A nanobody against an acidic site on bacterial polynucleotide kinase

How does a protein grip a surface where carboxylates lie right beside greasy side chains? Covering the nonpolar groups is favorable, but stripping water from their charged neighbors is costly. That was the problem posed by a helix and its nearby loops on bacterial polynucleotide kinase. Every structure here was predicted, and every change in binding was computed from those structures rather than measured.

The target sequence was: MFRSLRQAFSGKKPDVRVPHAKGLPLTDREQFGEEAESAQWIGVDLDGTLAEAVPWQGFEHIGKPVPNMVKRLRIWLEMGYRVKIVTARAQNPEEAIPPIKAWLTKNDLPELEITNAKDMDMIELWDDRCVQVVPNTGNPVGPNPEPYRRT

The starting binder, a 122-residue nanobody, was: EVQLVESGGGLVQPGGSLTLSCAASGFTFWDRPMAWYRQAPGKKRELVAGIGRWDFTPYADSVKGRFTISRDNAKNSVYLQMNSLRAEDTAVYYCAAGKGYRIRYVSRYDYWGQGTLVTVSS

The nanobody's CDR2 loop met the target helix around E78, while CDR3 reached from that helix to the target's E35. Each round altered the template, meaning the best design so far. Throughout, the changed residues belong to the binder and their contact partners to the target.

Round 1 tried F56N+Y101H+Y105T. F56 had rested against I75, E78 and M79, Y101 against L77 and P110, and Y105 against E35. The variant came out far behind in the prediction and could not be placed reliably. Losing so much aromatic surface may have been responsible.

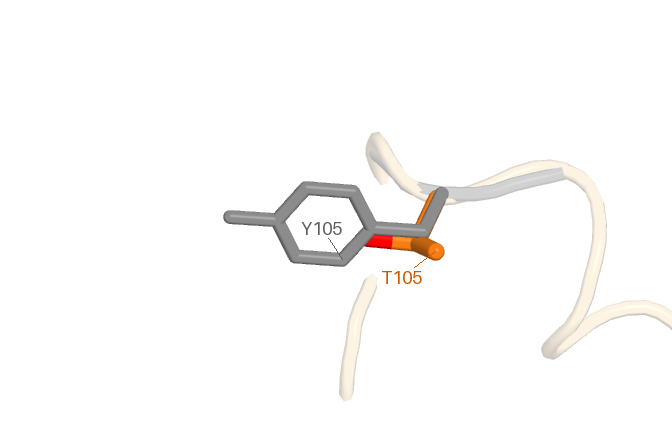
Y105T, with the old side chain gray and the new one orange; target residues, otherwise blue, are too distant to appear. Throughout, dashed lines are the polar contacts of just the one model drawn; the text goes by what most predictions agree on, which may be fewer bonds.

Round 2 combined Y101R+R104K+Y105L in CDR3, where Y101 had touched L77 and P110, R104 had touched M79, and Y105 had touched E35. It underperformed badly in silico. With its binding geometry uncertain, no single change could be blamed.

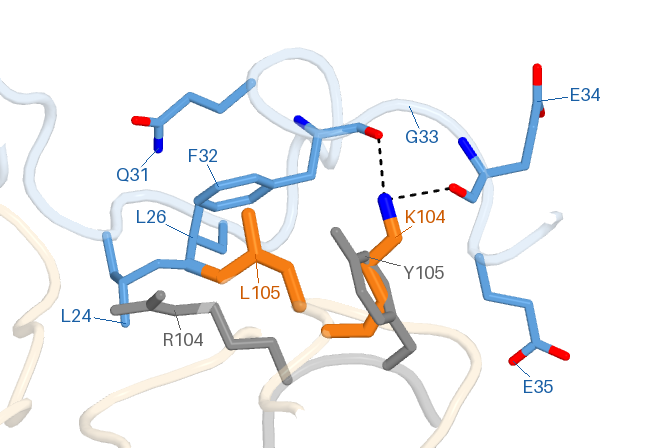
R104K+Y105L near target L24, L26 and Q31 through E35.

Round 3 took R104K alone, at the contact with M79. This was predicted to be tolerated, with no gain, so the template stayed. Lysine also lay against M79, suggesting that either long side chain would serve and that round 2's loss involved the tyrosines.

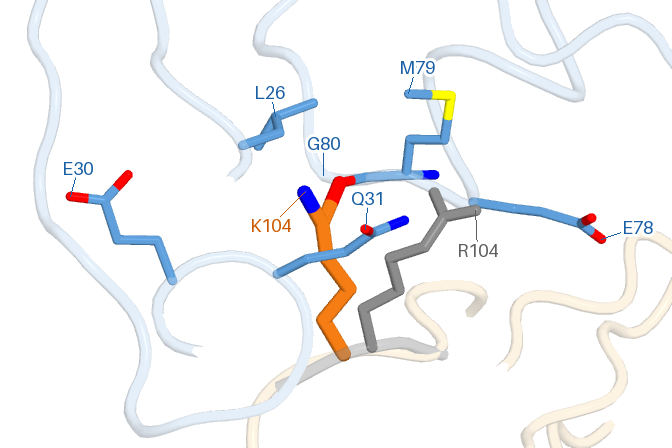
R104K with target E78, M79 and G80.

In round 4, Y105R replaced the ring beside E35. The prediction was about level, and the change was not kept. Arginine only grazed E35 as the binder shifted. Binder W54 traded target P110 for L77, F56 traded I75 for V18, and R102 gained a hydrogen bond to the target's A36 backbone, so gains perhaps offset losses.

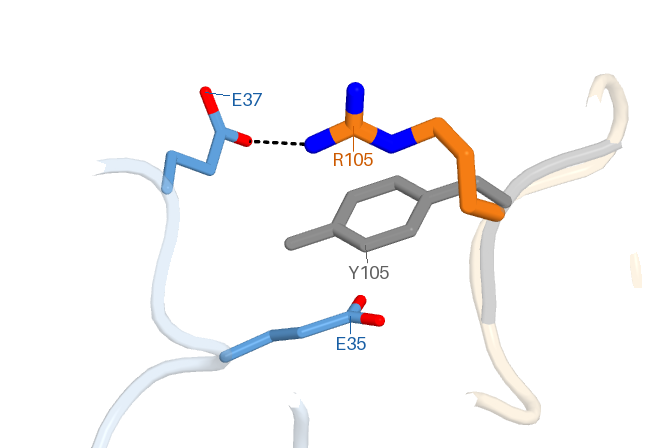
Y105R with target E35 and E37.

Round 5 made W54Q in CDR2. The tryptophan had covered R74, E78, D108 and P110, hydrogen bonding to D108 and making a backbone hydrogen bond with E78. The modelled interface deteriorated sharply, leaving no dependable pose. Glutamine can donate hydrogen bonds, but presumably could not replace the broad indole face.

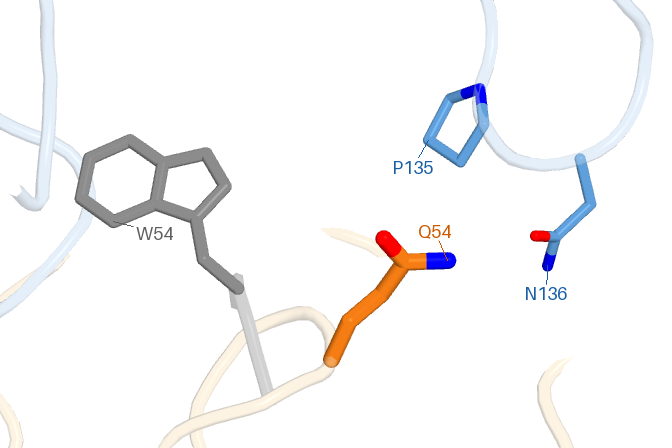
W54Q with target P135 and N136.

Round 6 brought G52A+Y101W+Y105T. G52, in CDR2, had just brushed E78, while Y101 had met L77 and P110, and Y105 had met E35. The combination was predicted to be very damaging. No trustworthy structure emerged to separate the three effects.

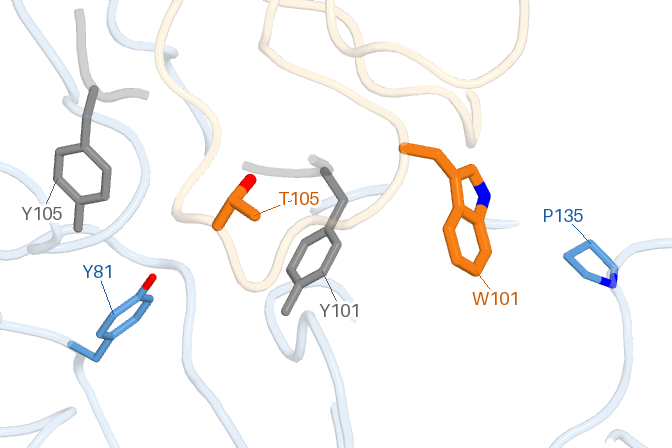
Y101W+Y105T with target Y81 and P135.

Round 7, W54E+Y101V, altered both rings touching P110, with W54 also on R74, E78 and D108, and Y101 on L77. It fell far behind in the prediction. Its placement was unresolved, but lost packing and a new carboxylate near the target's acids were plausible causes.

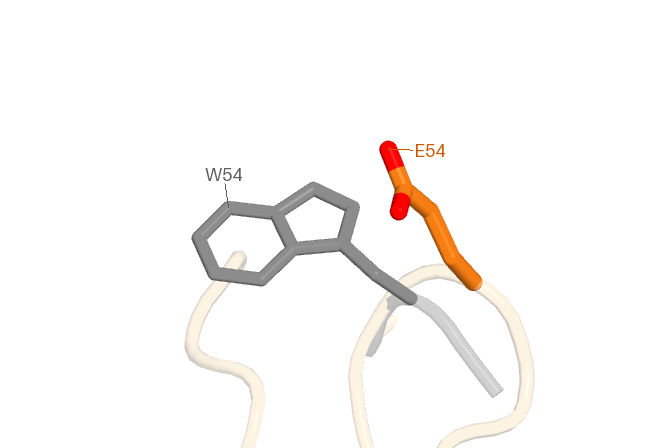
W54E, with no target residue near enough to draw.

Round 8 tested I103T in CDR3, where isoleucine had leaned on E78 and shared a backbone-to-backbone hydrogen bond with it. The variant drew roughly even in silico and was not adopted. Threonine kept that bond and added another to the E78 backbone, perhaps balancing lost packing here, between binder W54 and target P110, and between binder F56 and target I75.

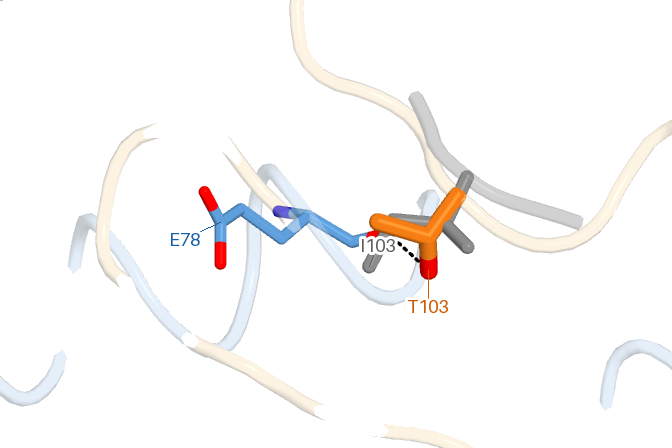
I103T with target E78.

Round 9 made G52Y, at the glycine that skimmed E78. The modelled interface deteriorated severely, and no pose was convincing. Probably there was no room for a ring so close to the helix.

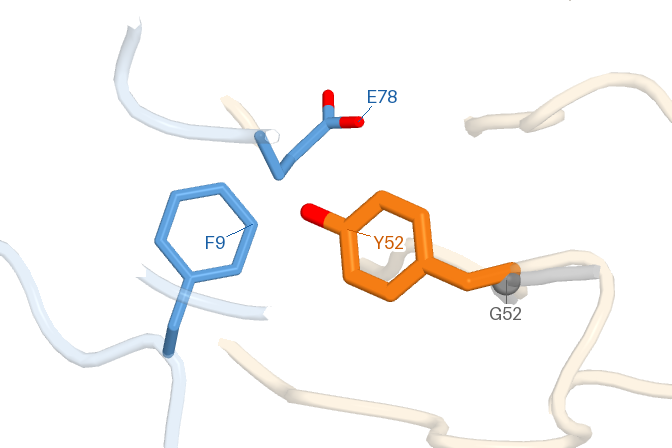
G52Y with target F9 and E78.

In round 10, R102Y+V106W replaced an arginine that formed a salt bridge with E35 and touched G80, and a CDR3 valine at the fringe of F32 and G33. The pair underperformed in silico. The new contacts were uncertain, though giving up a positive charge beside an acidic loop was a likely cost.

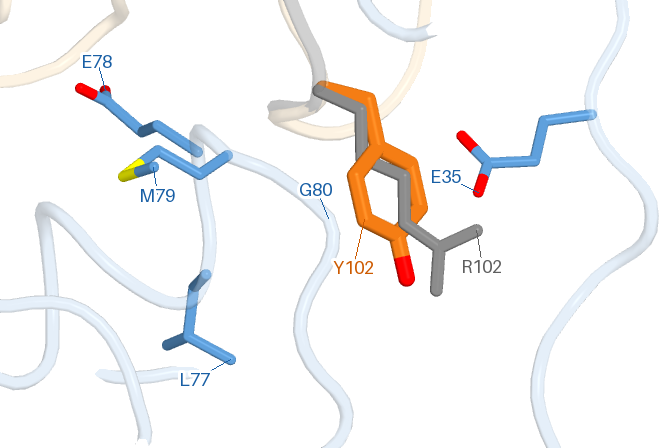
R102Y with target E35 and L77 through G80.

Round 11 joined G52Y+I103Y+Y105L, the first two positions having contacted E78 and the third E35. It came out far behind in the prediction, without a settled orientation. G52Y had done similar harm alone and may have sufficed.

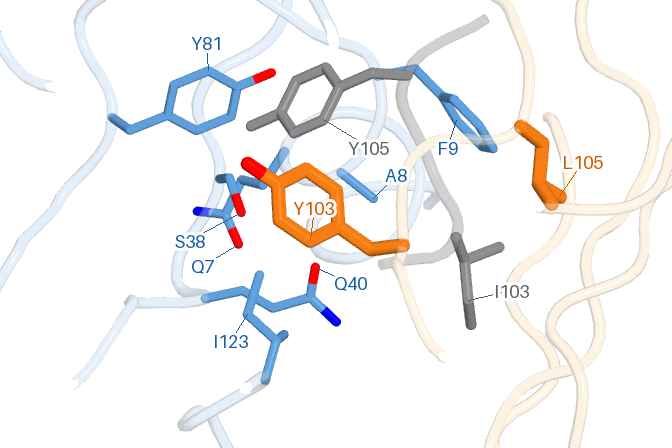
I103Y+Y105L near target F9, S38, Q40 and Y81.

Round 12, G52F+V106T+S107D, changed three light contacts: G52 with E78, V106 with F32 and G33, and S107 with E35. This was predicted to be highly damaging. The complex was poorly defined, and bulk at position 52 was again a suspect.

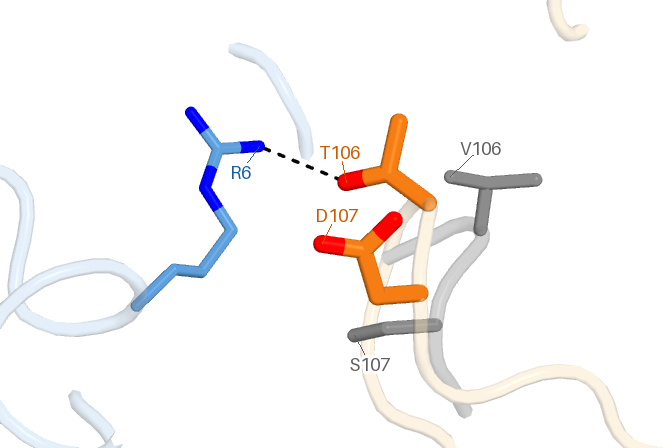
V106T+S107D with target R6.

Round 13 placed G52E at the same glancing contact with E78. It underperformed heavily in silico and found no reliable fit. Charge repulsion was possible, but every variant lacking this glycine had fared poorly, pointing more generally to tight space or a backbone shape that favors glycine.

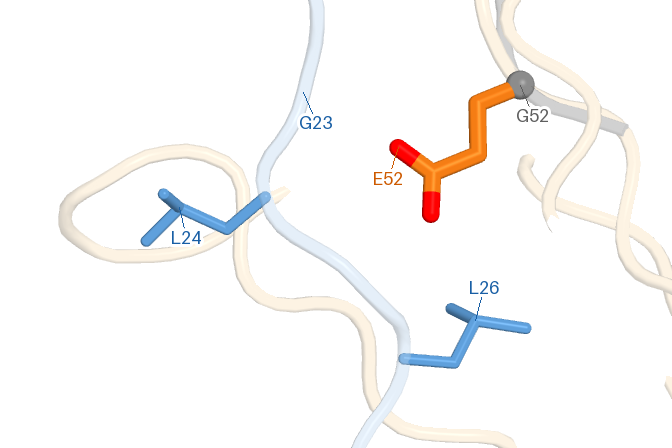
G52E with target G23, L24 and L26.

Round 14 made F56T, removing the CDR2 ring that lay across I75, E78 and M79. The modelled interface improved greatly, and this became the template. In a shifted pose, threonine still touched E78 and M79 but added both a backbone and a side-chain hydrogen bond to E78, while binder P58 settled against M79. Its hydroxyl probably repaid the glutamate for lost water, as a phenyl ring could not. Asparagine, also polar, had been tried here only alongside two other changes.

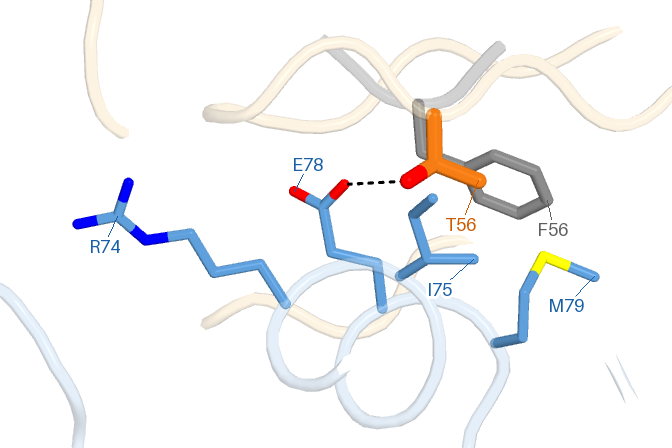
F56T with target R74, I75, E78 and M79.

Round 15 tried W54Y on that template, where tryptophan touched R74, E78 and D108 and hydrogen bonded to both acids. The variant came out behind in the prediction. The binder shifted, and tyrosine kept the R74 and E78 contacts but lost the packing against D108, bonding to its backbone instead. The larger indole apparently spanned this patch better.

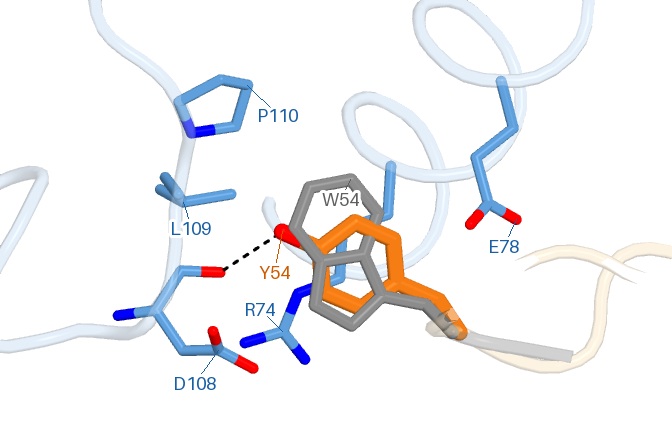
W54Y with target R74, E78 and D108 through P110.

Round 16 combined R53K+P58Y+V106E. R53 had a backbone hydrogen bond to E78 and a salt bridge with D108, P58 touched M79, and V106 by now paired backbones with G33. The set outperformed the template in silico and replaced it. The pose moved, with lysine keeping both interactions, tyrosine lying against M79, and glutamate holding no lasting contact. An aromatic ring suits methionine and may have helped, but no change was tested alone.

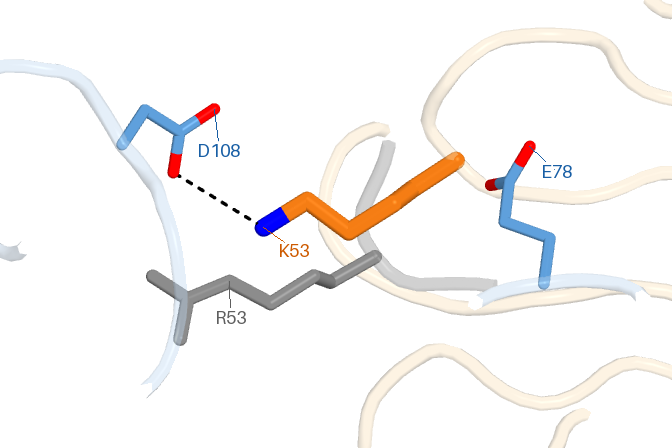
R53K with target E78 and D108.

Round 17 made T57F+Y101K+Y105T. T57 had brushed M79, Y101 had rested on L77 and P110, and Y105 now lay against E34. The modelled interface deteriorated markedly, and its geometry was unclear. Every variant replacing Y101 had fallen far behind, suggesting that its ring suited those nonpolar partners, although other changes always came along.

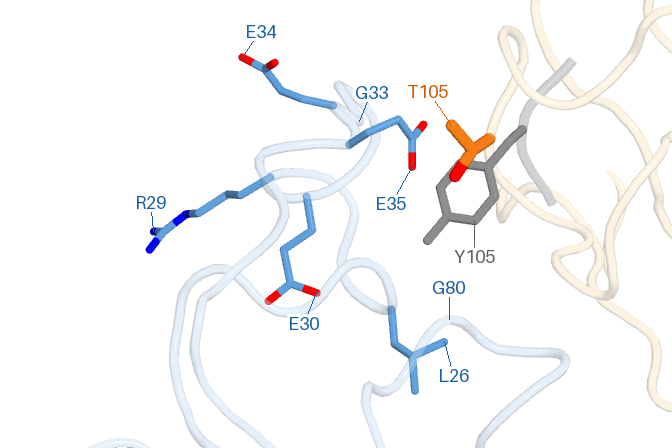
Y105T near target G33, E34, E35 and G80.

Round 18 paired D55G+R108D. D55, in CDR2, had scarcely reached E78, while R108, in CDR3, lay against E34 in a salt bridge. The pair was predicted to be advantageous and was carried forward. Glycine remained marginal to E78 and the new aspartate had no steady partner, but binder W54 gained target L77, and binder R104 met M79 and hydrogen bonded to its backbone. Removing an acid near E78 may have eased repulsion, though the contacts did not explain why the salt bridge was dispensable.

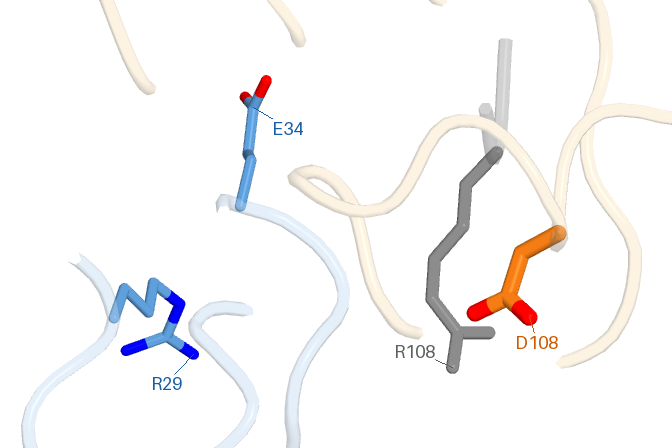
R108D with target R29 and E34.

That design was the best overall, far ahead of the start in the prediction and with a confidently modelled interface. It carried R53K+D55G+F56T+P58Y+V106E+R108D.

Its sequence was: EVQLVESGGGLVQPGGSLTLSCAASGFTFWDRPMAWYRQAPGKKRELVAGIGKWGTTYYADSVKGRFTISRDNAKNSVYLQMNSLRAEDTAVYYCAAGKGYRIRYESDYDYWGQGTLVTVSS

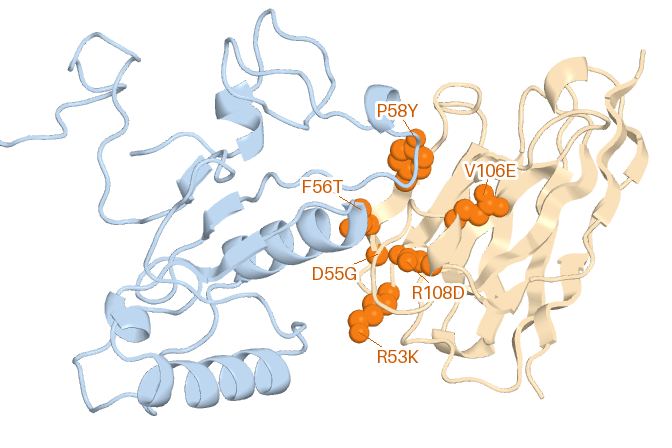
The final complex, with the target pale blue, the binder pale orange and side chains differing from the start as orange spheres.

So what did this target want? The predictions favored surrounding its E78 with hydrogen bonds, through backbone interactions at binder positions 53, 54, 56 and 103 and the small hydroxyl side chain of T56. Around that center they favored broad packing, with binder W54 over target R74, L77, E78 and D108, binder Y101 on L77 and P110, and binder Y58 and a long side chain at 104 on M79. The best design also kept positive residues at 53 and 102, the latter now paired with target E37.

The predictions argued against replacing binder G52 or W54 and, less cleanly, Y101 or R102, while positions 103 through 105 each accepted a substitute. They did not simply reward positive charge, since the best design took on acids at 106 and 108, even with its E106 near target E35. Fit and hydrogen bonding at the helix appeared to matter more than charge at the rim.